# A nanobody against N(4)-acetylcytidine amidohydrolase

The target was N(4)-acetylcytidine amidohydrolase, a small enzyme from Gammaproteobacteria.

Target sequence: MASTAIVPTDITFFERLIPSILAGIKVITIRDEAESHYKPNTIVDLLSNEHGTYYGKLQIISVSPLNFNEINEFHAQQEGMNLPTLKALIKDIYPTTENLYLIEYKLIQ

Starting nanobody: QVQLQESGGGLVQAGGSLRLSCAASGSISSFKMITWYRQAPGKQREWVATMNIRGQIFYASSVEGRFTLSRDNAKNTVYLQMNSLKPEDTAVYYCNLRQLGYRYWGQGTQVTVSS

Folding the sequences together gives this model.
């Protein structure tokens, strides 16, 4: 039996982050391994965490490992927030996880 | 308010099977993500399996082919069927639910696999 890898069809964000994604300001997301299976050059639906509302489509550009200690000002710029805010958000979401994944995407209009 | 209760853990011999349950109560959304994590003594919590908001299922490589995640929507319960258990699977297993922008954790259920 051949096993076929499932390609994710969606990616979700908090509603408050959606405007910055649609403006092209927030171009990365940092996730743990549970959400690390995106494939470069695939297209996913942009949905909200709160209601599953569809806001458009993103093309996945890259997925790469990122240790929490490697998060820096460049990542903060790509997230559209300052570095202390970004690190606090990630610790709130992933309080015990050091091994994260950097997912780069672009909006498809 | 959402509360999660894991159950189904216990002691089992290597090669055996267990089925874990994560029962959710309270206001449960149809737009939810369910994740199982586990933590062995002295180790960081590790990801096991996820059912995403659209029902796609993903597994960690260490459990793929042995564990199966499923859902019974009528009971607001998610199951983790664990087959071909190994001593390395010994851990406290935690269920996590994400909905409406919030994350909820259960208290965990102990799985111990003896050789």
């Amino acid at each position: 039996m051949a096993s076929t890898a499932i390609v994710p069809t969606d990616i979700t964000f908090f509603e408050r982050l959606i405007p910055s994604i649609l403006a092209g300001i927030k171009v990365i997301t940092i996730r743990d391994e549970a959400e690390s299976h995106y494939k470069p050059n695939t297209i996913v639906d942009l949905l909200s965490n709160e209601h599953g509302t569809y806001y458009g489509k993103l093309q996945i550009i890259s997925v790469s490992p990122l240790n929490f200690n490697e998060i820096n000002e460049f990542h903060a710029q790509q997230e559209g927030m300052n570095l202390p805010t970004l690190k606090a958000l990630i610790k709130d979401i992933y309080p015990t996880t050091e091994n994260l994944y950097l997912i780069e995407y672009k909006l498809i209009q | 308010q959402v509360q999660l209760q894991e159950s189904g853990g216990g002691l089992v011999q290597a090669g055996g099977s267990l089925r874990l349950s994560c029962a959710a109560s309270g206001s449960i959304s149809s737009f939810k993500m369910i994740t199982w994590y586990r933590q062995a003594p002295g180790k960081q919590r590790e990801w096991v399996a996820t059912m995403n908001i659209r029902g796609q299922i993903f597994y960690a490589s260490s459990v793929e082919g042995r564990f199966t995640l499923s859902r019974d929507n009528a009971k607001n319960t998610v199951y983790l069927q664990m087959n071909s258990l190994k001593p390395e699977d010994t851990a406290v297993y935690y269920c996590n639910l994400r909905q409406l922008g919030y994350r909820y954790w259960g208290q965990g259920t102990q799985v111990t696999v003896s050789s």

The site on the target spanned the N-terminal stretch from I6 to T12, the largely acidic segment from R31 to H37, the region from D45 to G52, and a helix containing I93. Both chains are numbered sequentially, without an antibody numbering scheme. All structures and binding effects here were computed, and none is an experimental finding.

Each round mutated the baseline, meaning the best nanobody up to that point, and was compared with it.

## The N-terminal loop and the E35 patch

Round 1 combined F58Y/L100G. F58 in CDR2 had rested on target I6, P8 and H37, and L100 in CDR3 on target E50. With both applied, predicted binding fell sharply. The variant could not be placed reliably on the target, and this round could not separate the two mutations.

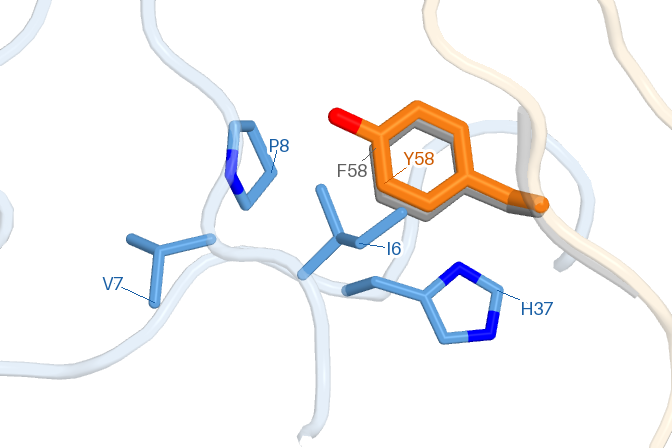
F58Y, overlaid on the earlier pose beside target I6, V7, P8 and H37, with the old side chain gray, the new one orange and target residues blue. Dashes in these pictures mark polar contacts in a single prediction; some don't hold up in repeat predictions, and the text doesn't count them.

Round 2 tried M33K in CDR1, where methionine had lain against target E35. Following this mutation, the nanobody was predicted to bind far more tightly, and it became the baseline. K33 formed a salt bridge with E35 and both packed against and hydrogen-bonded to target T12. These partners apparently outweighed the nearby positive charge of target R31.

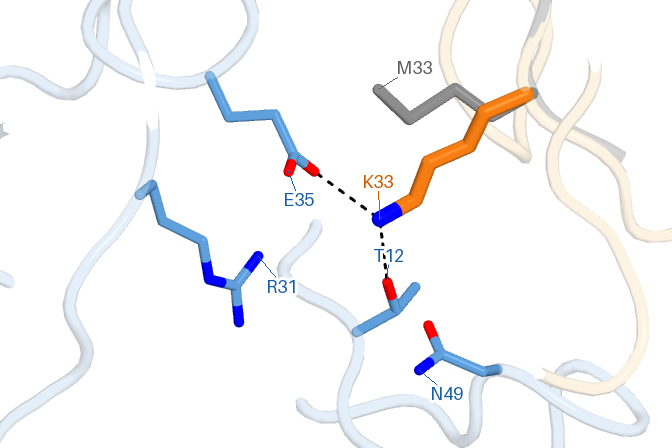
M33K with target T12, R31, E35 and N49.

Round 3 made F58W, enlarging the ring that met target I6, P8 and H37. The modelled consequence for complex formation was no real difference, so F58 stayed. Tryptophan kept those partners and hydrogen-bonded to the I6 backbone. Nanobody R54 lost its packing on target L47, which may have offset that addition.

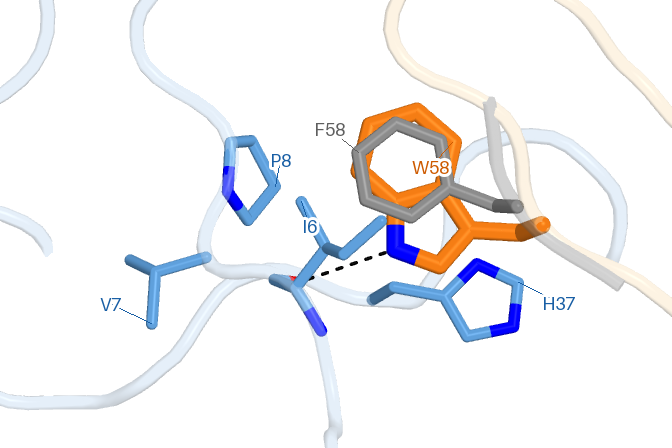
F58W with target I6, V7, P8 and H37.

## CDR3, E50 and the helix

Round 4 paired L100G/R103Q. L100 had leaned on target E50, while R103 had packed on target I93 and held D92 through a salt bridge and a backbone hydrogen bond. With the pair applied, predicted binding went up, and both were carried forward. G100 only grazed target N49 and E50, and Q103 hydrogen-bonded to the I93 backbone. Less bulk may have let CDR3 settle more comfortably, but neither mutation could be credited alone.

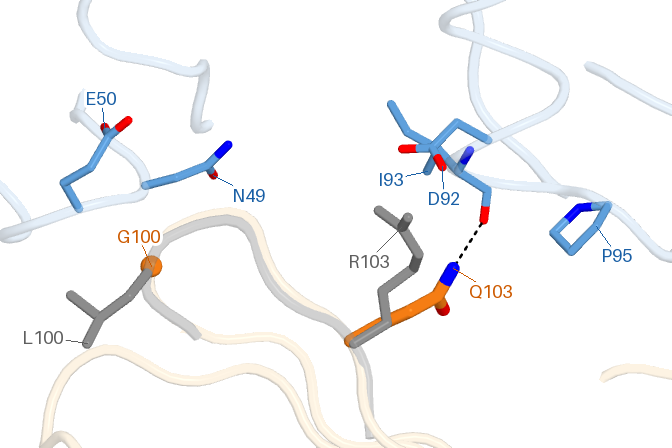
L100G/R103Q with target N49, E50, D92, I93 and P95.

Round 5 introduced T50I/G101D. T50 in CDR2 had just reached target A34, and G101 in CDR3 had brushed target F14. The variant was predicted to bind about as tightly as the baseline and was set aside. I50 packed on A34 and D101 on F14, but the aspartate also sat near target E50, so repulsion may have cancelled the added packing.

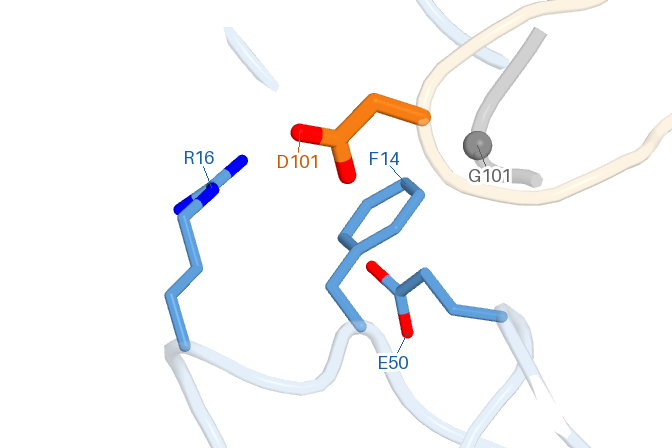
G101D with target F14, R16 and E50.

## The CDR2 flank and the CDR3 tip

Round 6 tested F58Y alone, adding a hydroxyl to the ring beside target I6, P8 and H37. The computed result was a large loss of binding. Y58 retained I6 and P8 but lost H37. Since the bigger tryptophan had been tolerated, the position or polarity of the hydroxyl seemed a likelier problem than overall size. This mutation could also have accounted for round 1.

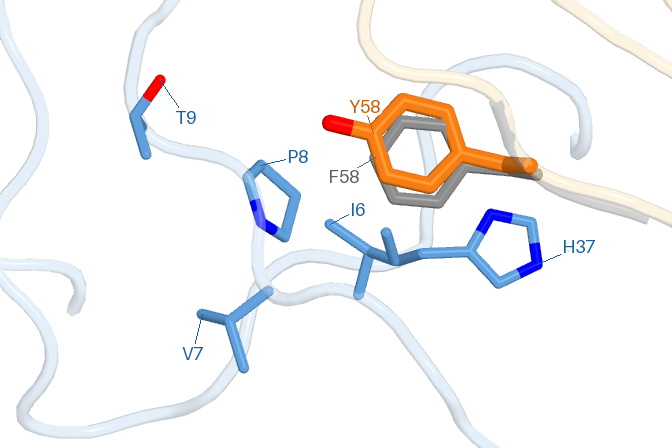
F58Y with target I6, V7, P8, T9 and H37.

Round 7 made G100V, where glycine had lightly touched target N49 and E50. With valine in place, predicted binding went down. V100 merely skimmed target F14 and E50, while nanobody K33 lost its packing on target T12 and R54 lost its hydrogen bonds to target T9. A branched side chain may have stiffened the loop and shifted the wider interface.

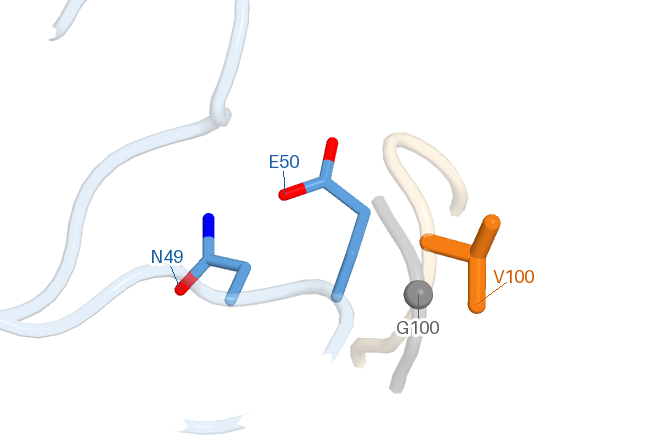
G100V with target N49 and E50.

Round 8 used F58L to replace the ring against target I6, P8 and H37 with an aliphatic group. Afterwards the nanobody was expected to bind less tightly. L58 no longer reached I6, and nanobody R54 again let go of target T9. Leucine probably covered this surface less well than a flat ring.

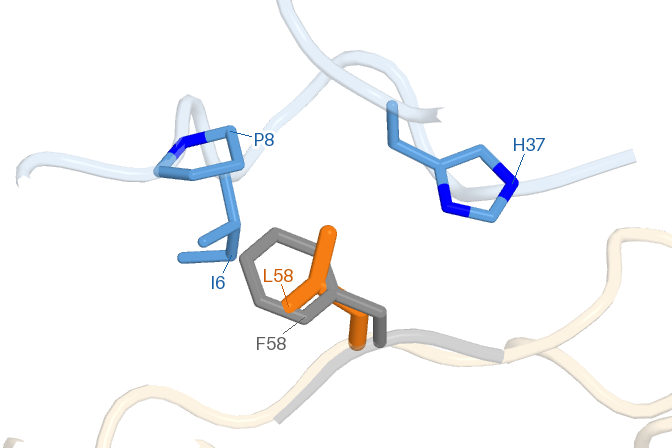
F58L with target I6, P8 and H37.

Round 9 tried I57V at a CDR2 residue with only marginal contact to target I6. The predicted effect on binding was negligible, and I57 was retained. Valine made the same faint contact, suggesting that the missing methyl group had contributed little.

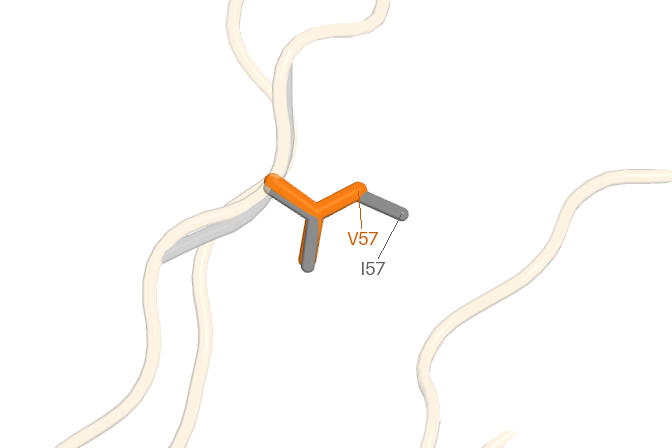
I57V, with no target residue near enough to be drawn.

## CDR1 and CDR2 along the T12 and I6 surfaces

Round 10 made K33L, replacing the lysine that linked target T12 and E35. With leucine there, predicted binding dropped steeply. No dependable pose emerged, but leucine could supply neither the salt bridge nor the side-chain hydrogen bond, a likely cause.

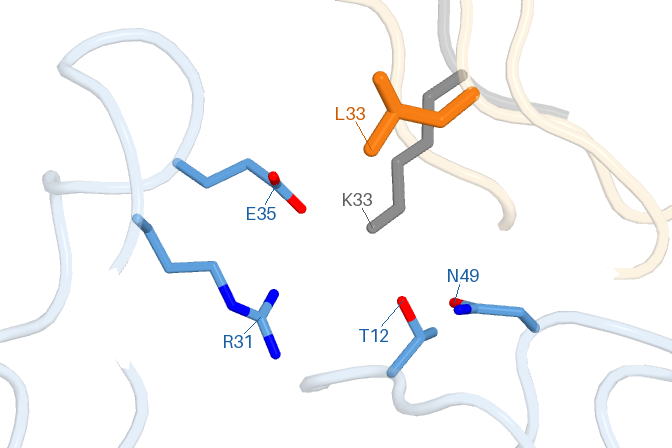
K33L with target T12, R31, E35 and N49.

Round 11 combined K32R/K33F in CDR1. K32 had no lasting target contact, while K33 engaged target T12 and E35. Following these mutations, the nanobody was predicted to bind much less tightly. R32 also found no steady partner, and F33 lay against E35 without balancing its charge or bonding to T12. Suspicion fell on position 33, although the pair did not isolate it.

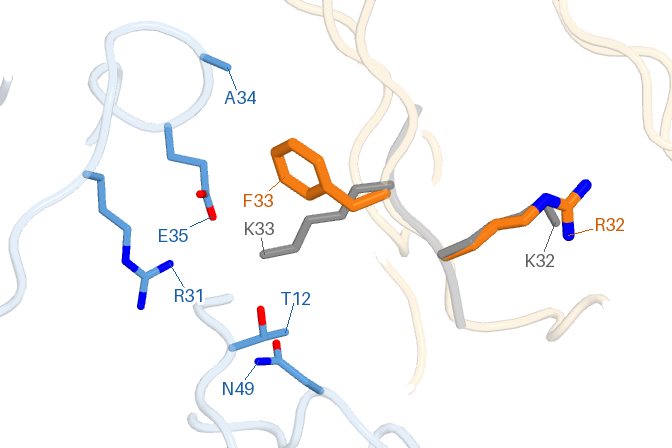
K32R/K33F with target T12, R31, A34, E35 and N49.

Round 12 introduced Q56K in CDR2. Q56 had packed on target P8 and T9 and hydrogen-bonded to T9 and to the backbone of V7 and T9. The modelled consequence was a loss of affinity. K56 touched target I6 and T9 but made none of those bonds. An amide can both donate and accept hydrogen bonds, which probably suited the exposed backbone better than lysine's donor-only tip.

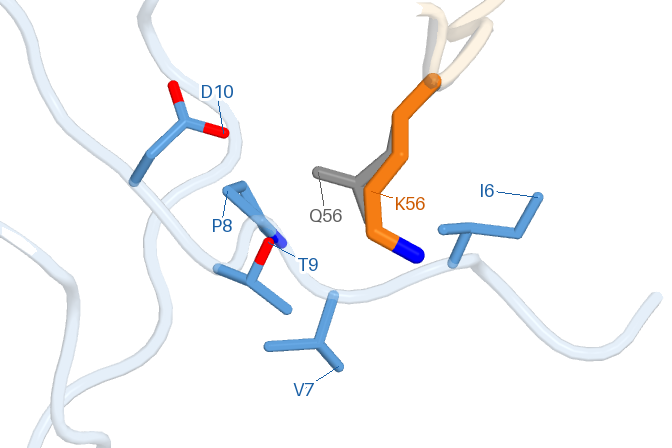
Q56K with target I6, V7, P8, T9 and D10.

Round 13 tried F58I at the contact with target I6, P8 and H37. When it was applied, predicted binding declined. I58 kept these partners, so its own contacts did not explain the result. As with leucine, nanobody R54 lost its hydrogen bonds to target T9, hinting that a ring helped position CDR2.

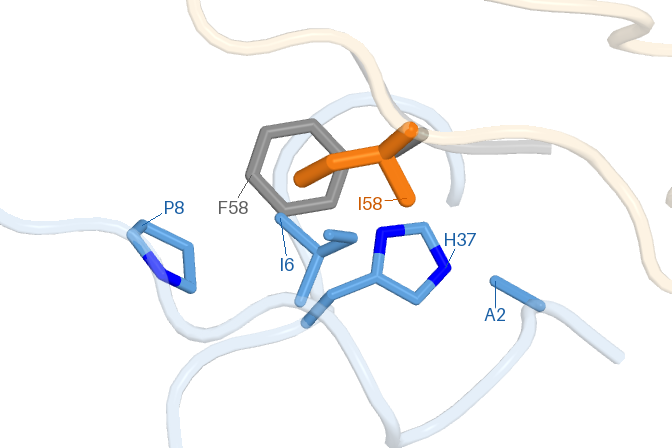
F58I with target A2, I6, P8 and H37.

Round 14 tested K33F by itself, at the lysine paired with target T12 and E35. The variant was predicted to bind far more weakly, and its placement on the target was uncertain. K33F was thus sufficient for a loss like that in round 11. Methionine, leucine and phenylalanine had all trailed lysine, consistent with a need for positive charge here.

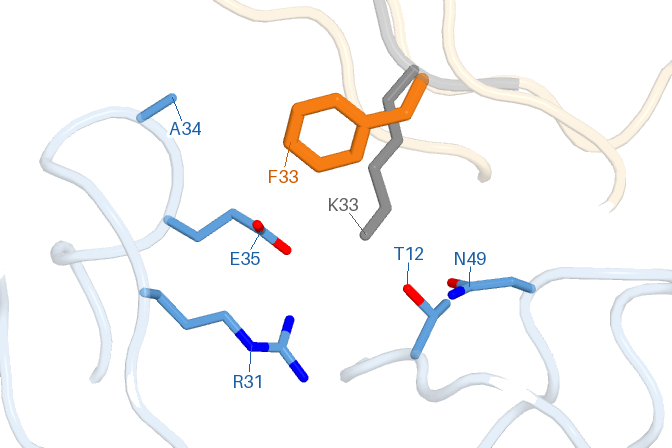
K33F with target T12, R31, A34, E35 and N49.

## The strand at D10 and T12

Round 15 made I53N in CDR2, where isoleucine had pressed on target T12. The computed consequence was a gain in binding, and the variant became the baseline. N53 only lightly touched target D10 and T12, but nanobody F31 now packed on T12 and L47. A polar residue may have suited this polar strand while leaving room for the F31 ring.

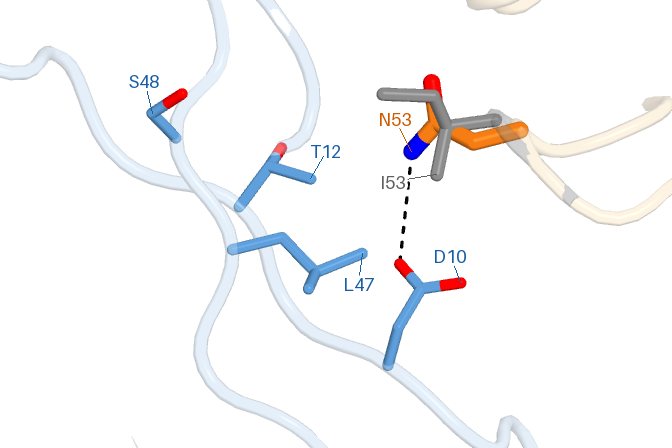
I53N with target D10, T12, L47 and S48.

Round 16 tried N53L, swapping the amide near target D10 and T12 for a hydrophobic group. With this change, predicted binding went down. L53 packed on T12, and nanobody F31 lost T12 and L47. The reversal supported the idea that a hydrophobic residue at 53 competed with F31.

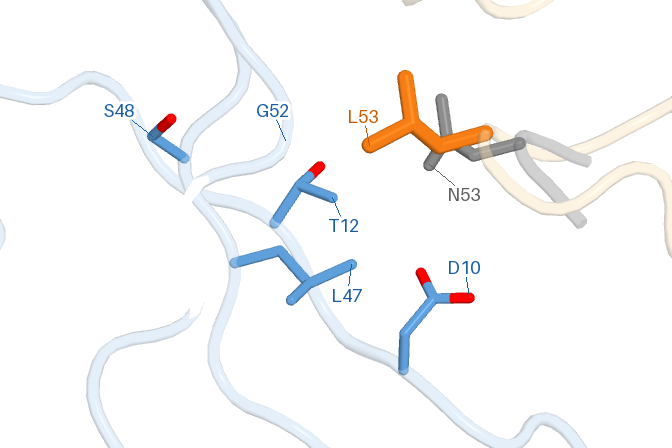
N53L with target D10, T12, L47, S48 and G52.

Round 17 combined F31I/K33S/R54N. F31 had covered target T12, L47, H51 and G52, and K33 had bonded to T12 and E35. R54 had formed salt bridges with target D10 and D45 and hydrogen bonds with T9. The triple mutant was expected to bind far less tightly. I31 and S33 made no stable contacts, while N54 hydrogen-bonded to T9 and D10 without salt bridges. Losing aromatic packing and charge pairing together probably explained the drop, though each mutation's share was unknown.

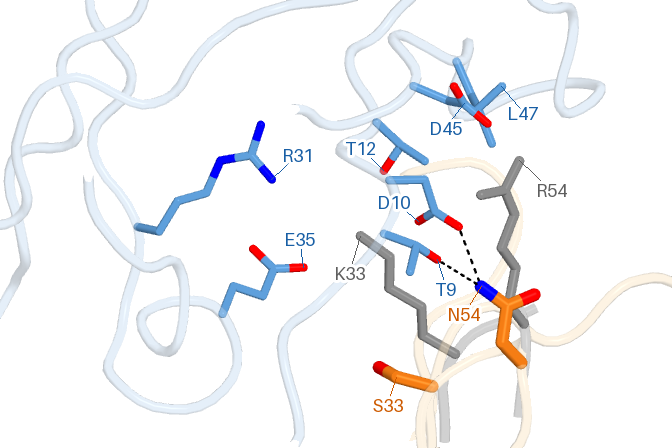
K33S/R54N with target T9, D10, T12, R31, E35, D45 and L47.

## Position 58 and the flanks of CDR3

Round 18 introduced F58W/R98K/Y102K. F58 still met target I6, P8 and H37. In CDR3, R98 had a salt bridge with target E35, and Y102 had no regular partner. The predicted effect was a gain in affinity, and all three were carried forward. W58 added a hydrogen bond to the I6 backbone and nanobody T50 packed on target A34, while neither new lysine made steady contact. F58W alone had been neutral on an earlier baseline, so the source of the gain remained unclear.

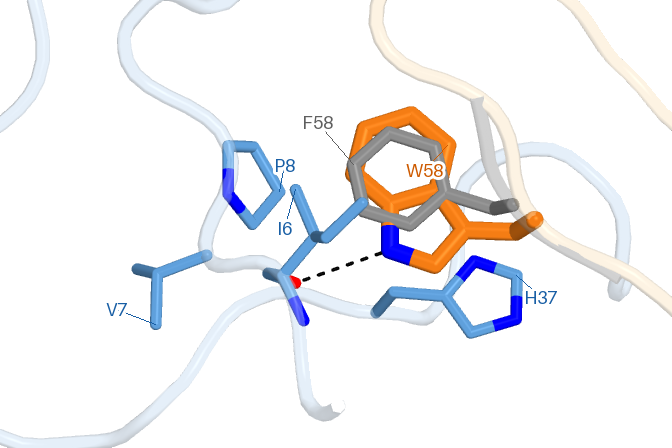
F58W with target I6, V7, P8 and H37.

Round 19 paired T35P/Q103N. T35 in CDR1 had brushed target A34, and Q103 had hydrogen-bonded to the backbone of target I93. With both applied, predicted binding fell heavily. P35 made no lasting contact, whereas N103 packed on I93 and bonded to the backbone of D92 and I93. Nanobody F31 lost its packing on target L47, and K33 its packing on T12. Proline may have distorted the support for CDR1, but it was not tested alone.

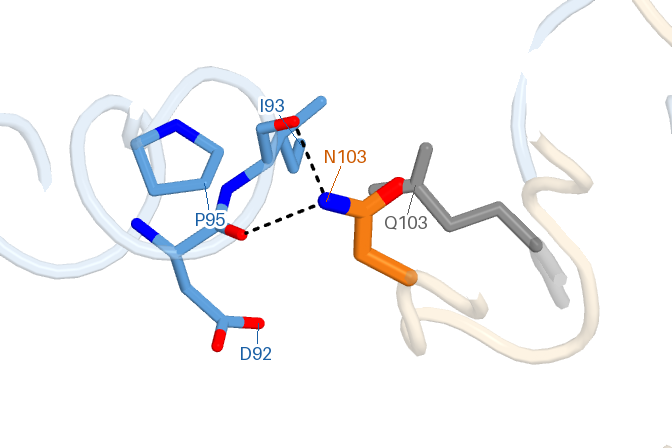
Q103N with target D92, I93 and P95.

## The whole interface

The best design came from round 18 and carried M33K/I53N/F58W/R98K/L100G/Y102K/R103Q. It had a confidently modelled interface and was predicted to bind far better than the starting nanobody.

Final nanobody: QVQLQESGGGLVQAGGSLRLSCAASGSISSFKKITWYRQAPGKQREWVATMNNRGQIWYASSVEGRFTLSRDNAKNTVYLQMNSLKPEDTAVYYCNLKQGGKQYWGQGTQVTVSS

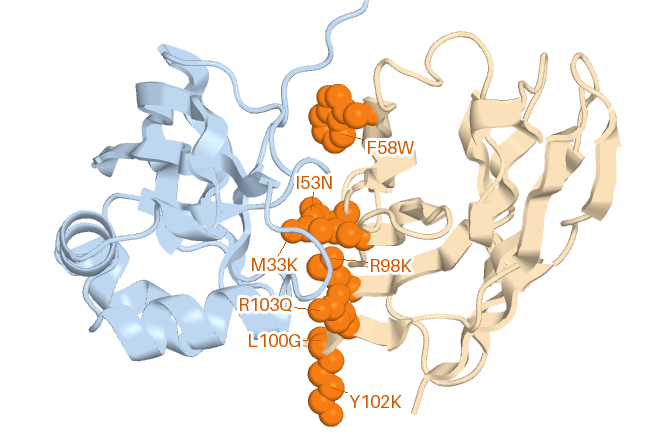
The final complex, with the target pale blue, the nanobody pale orange and side chains that differ from the start as orange spheres.

The predictions most clearly favored lysine at nanobody position 33, reaching target T12 and E35, and phenylalanine or tryptophan at 58, covering target I6, P8 and H37. They also favored glutamine at 56 against the target's N-terminal backbone, glycine over valine at 100, and polar asparagine at 53, which hydrogen-bonded to target D10 in the final model.

Other contacts were not isolated by single mutations. Aromatic F31 covered target T12, L47, H51 and G52, positively charged R54 paired with target D10 and D45, and Q103 bonded to the target I93 backbone. Framework Y37, Q44, R45 and W47 completed the interface.

The predictions argued against hydrophobic residues at 33 or 53, lysine at 56, and tyrosine or branched aliphatic residues at 58. Proline at 35 was suspect, on the weaker evidence of a double mutant.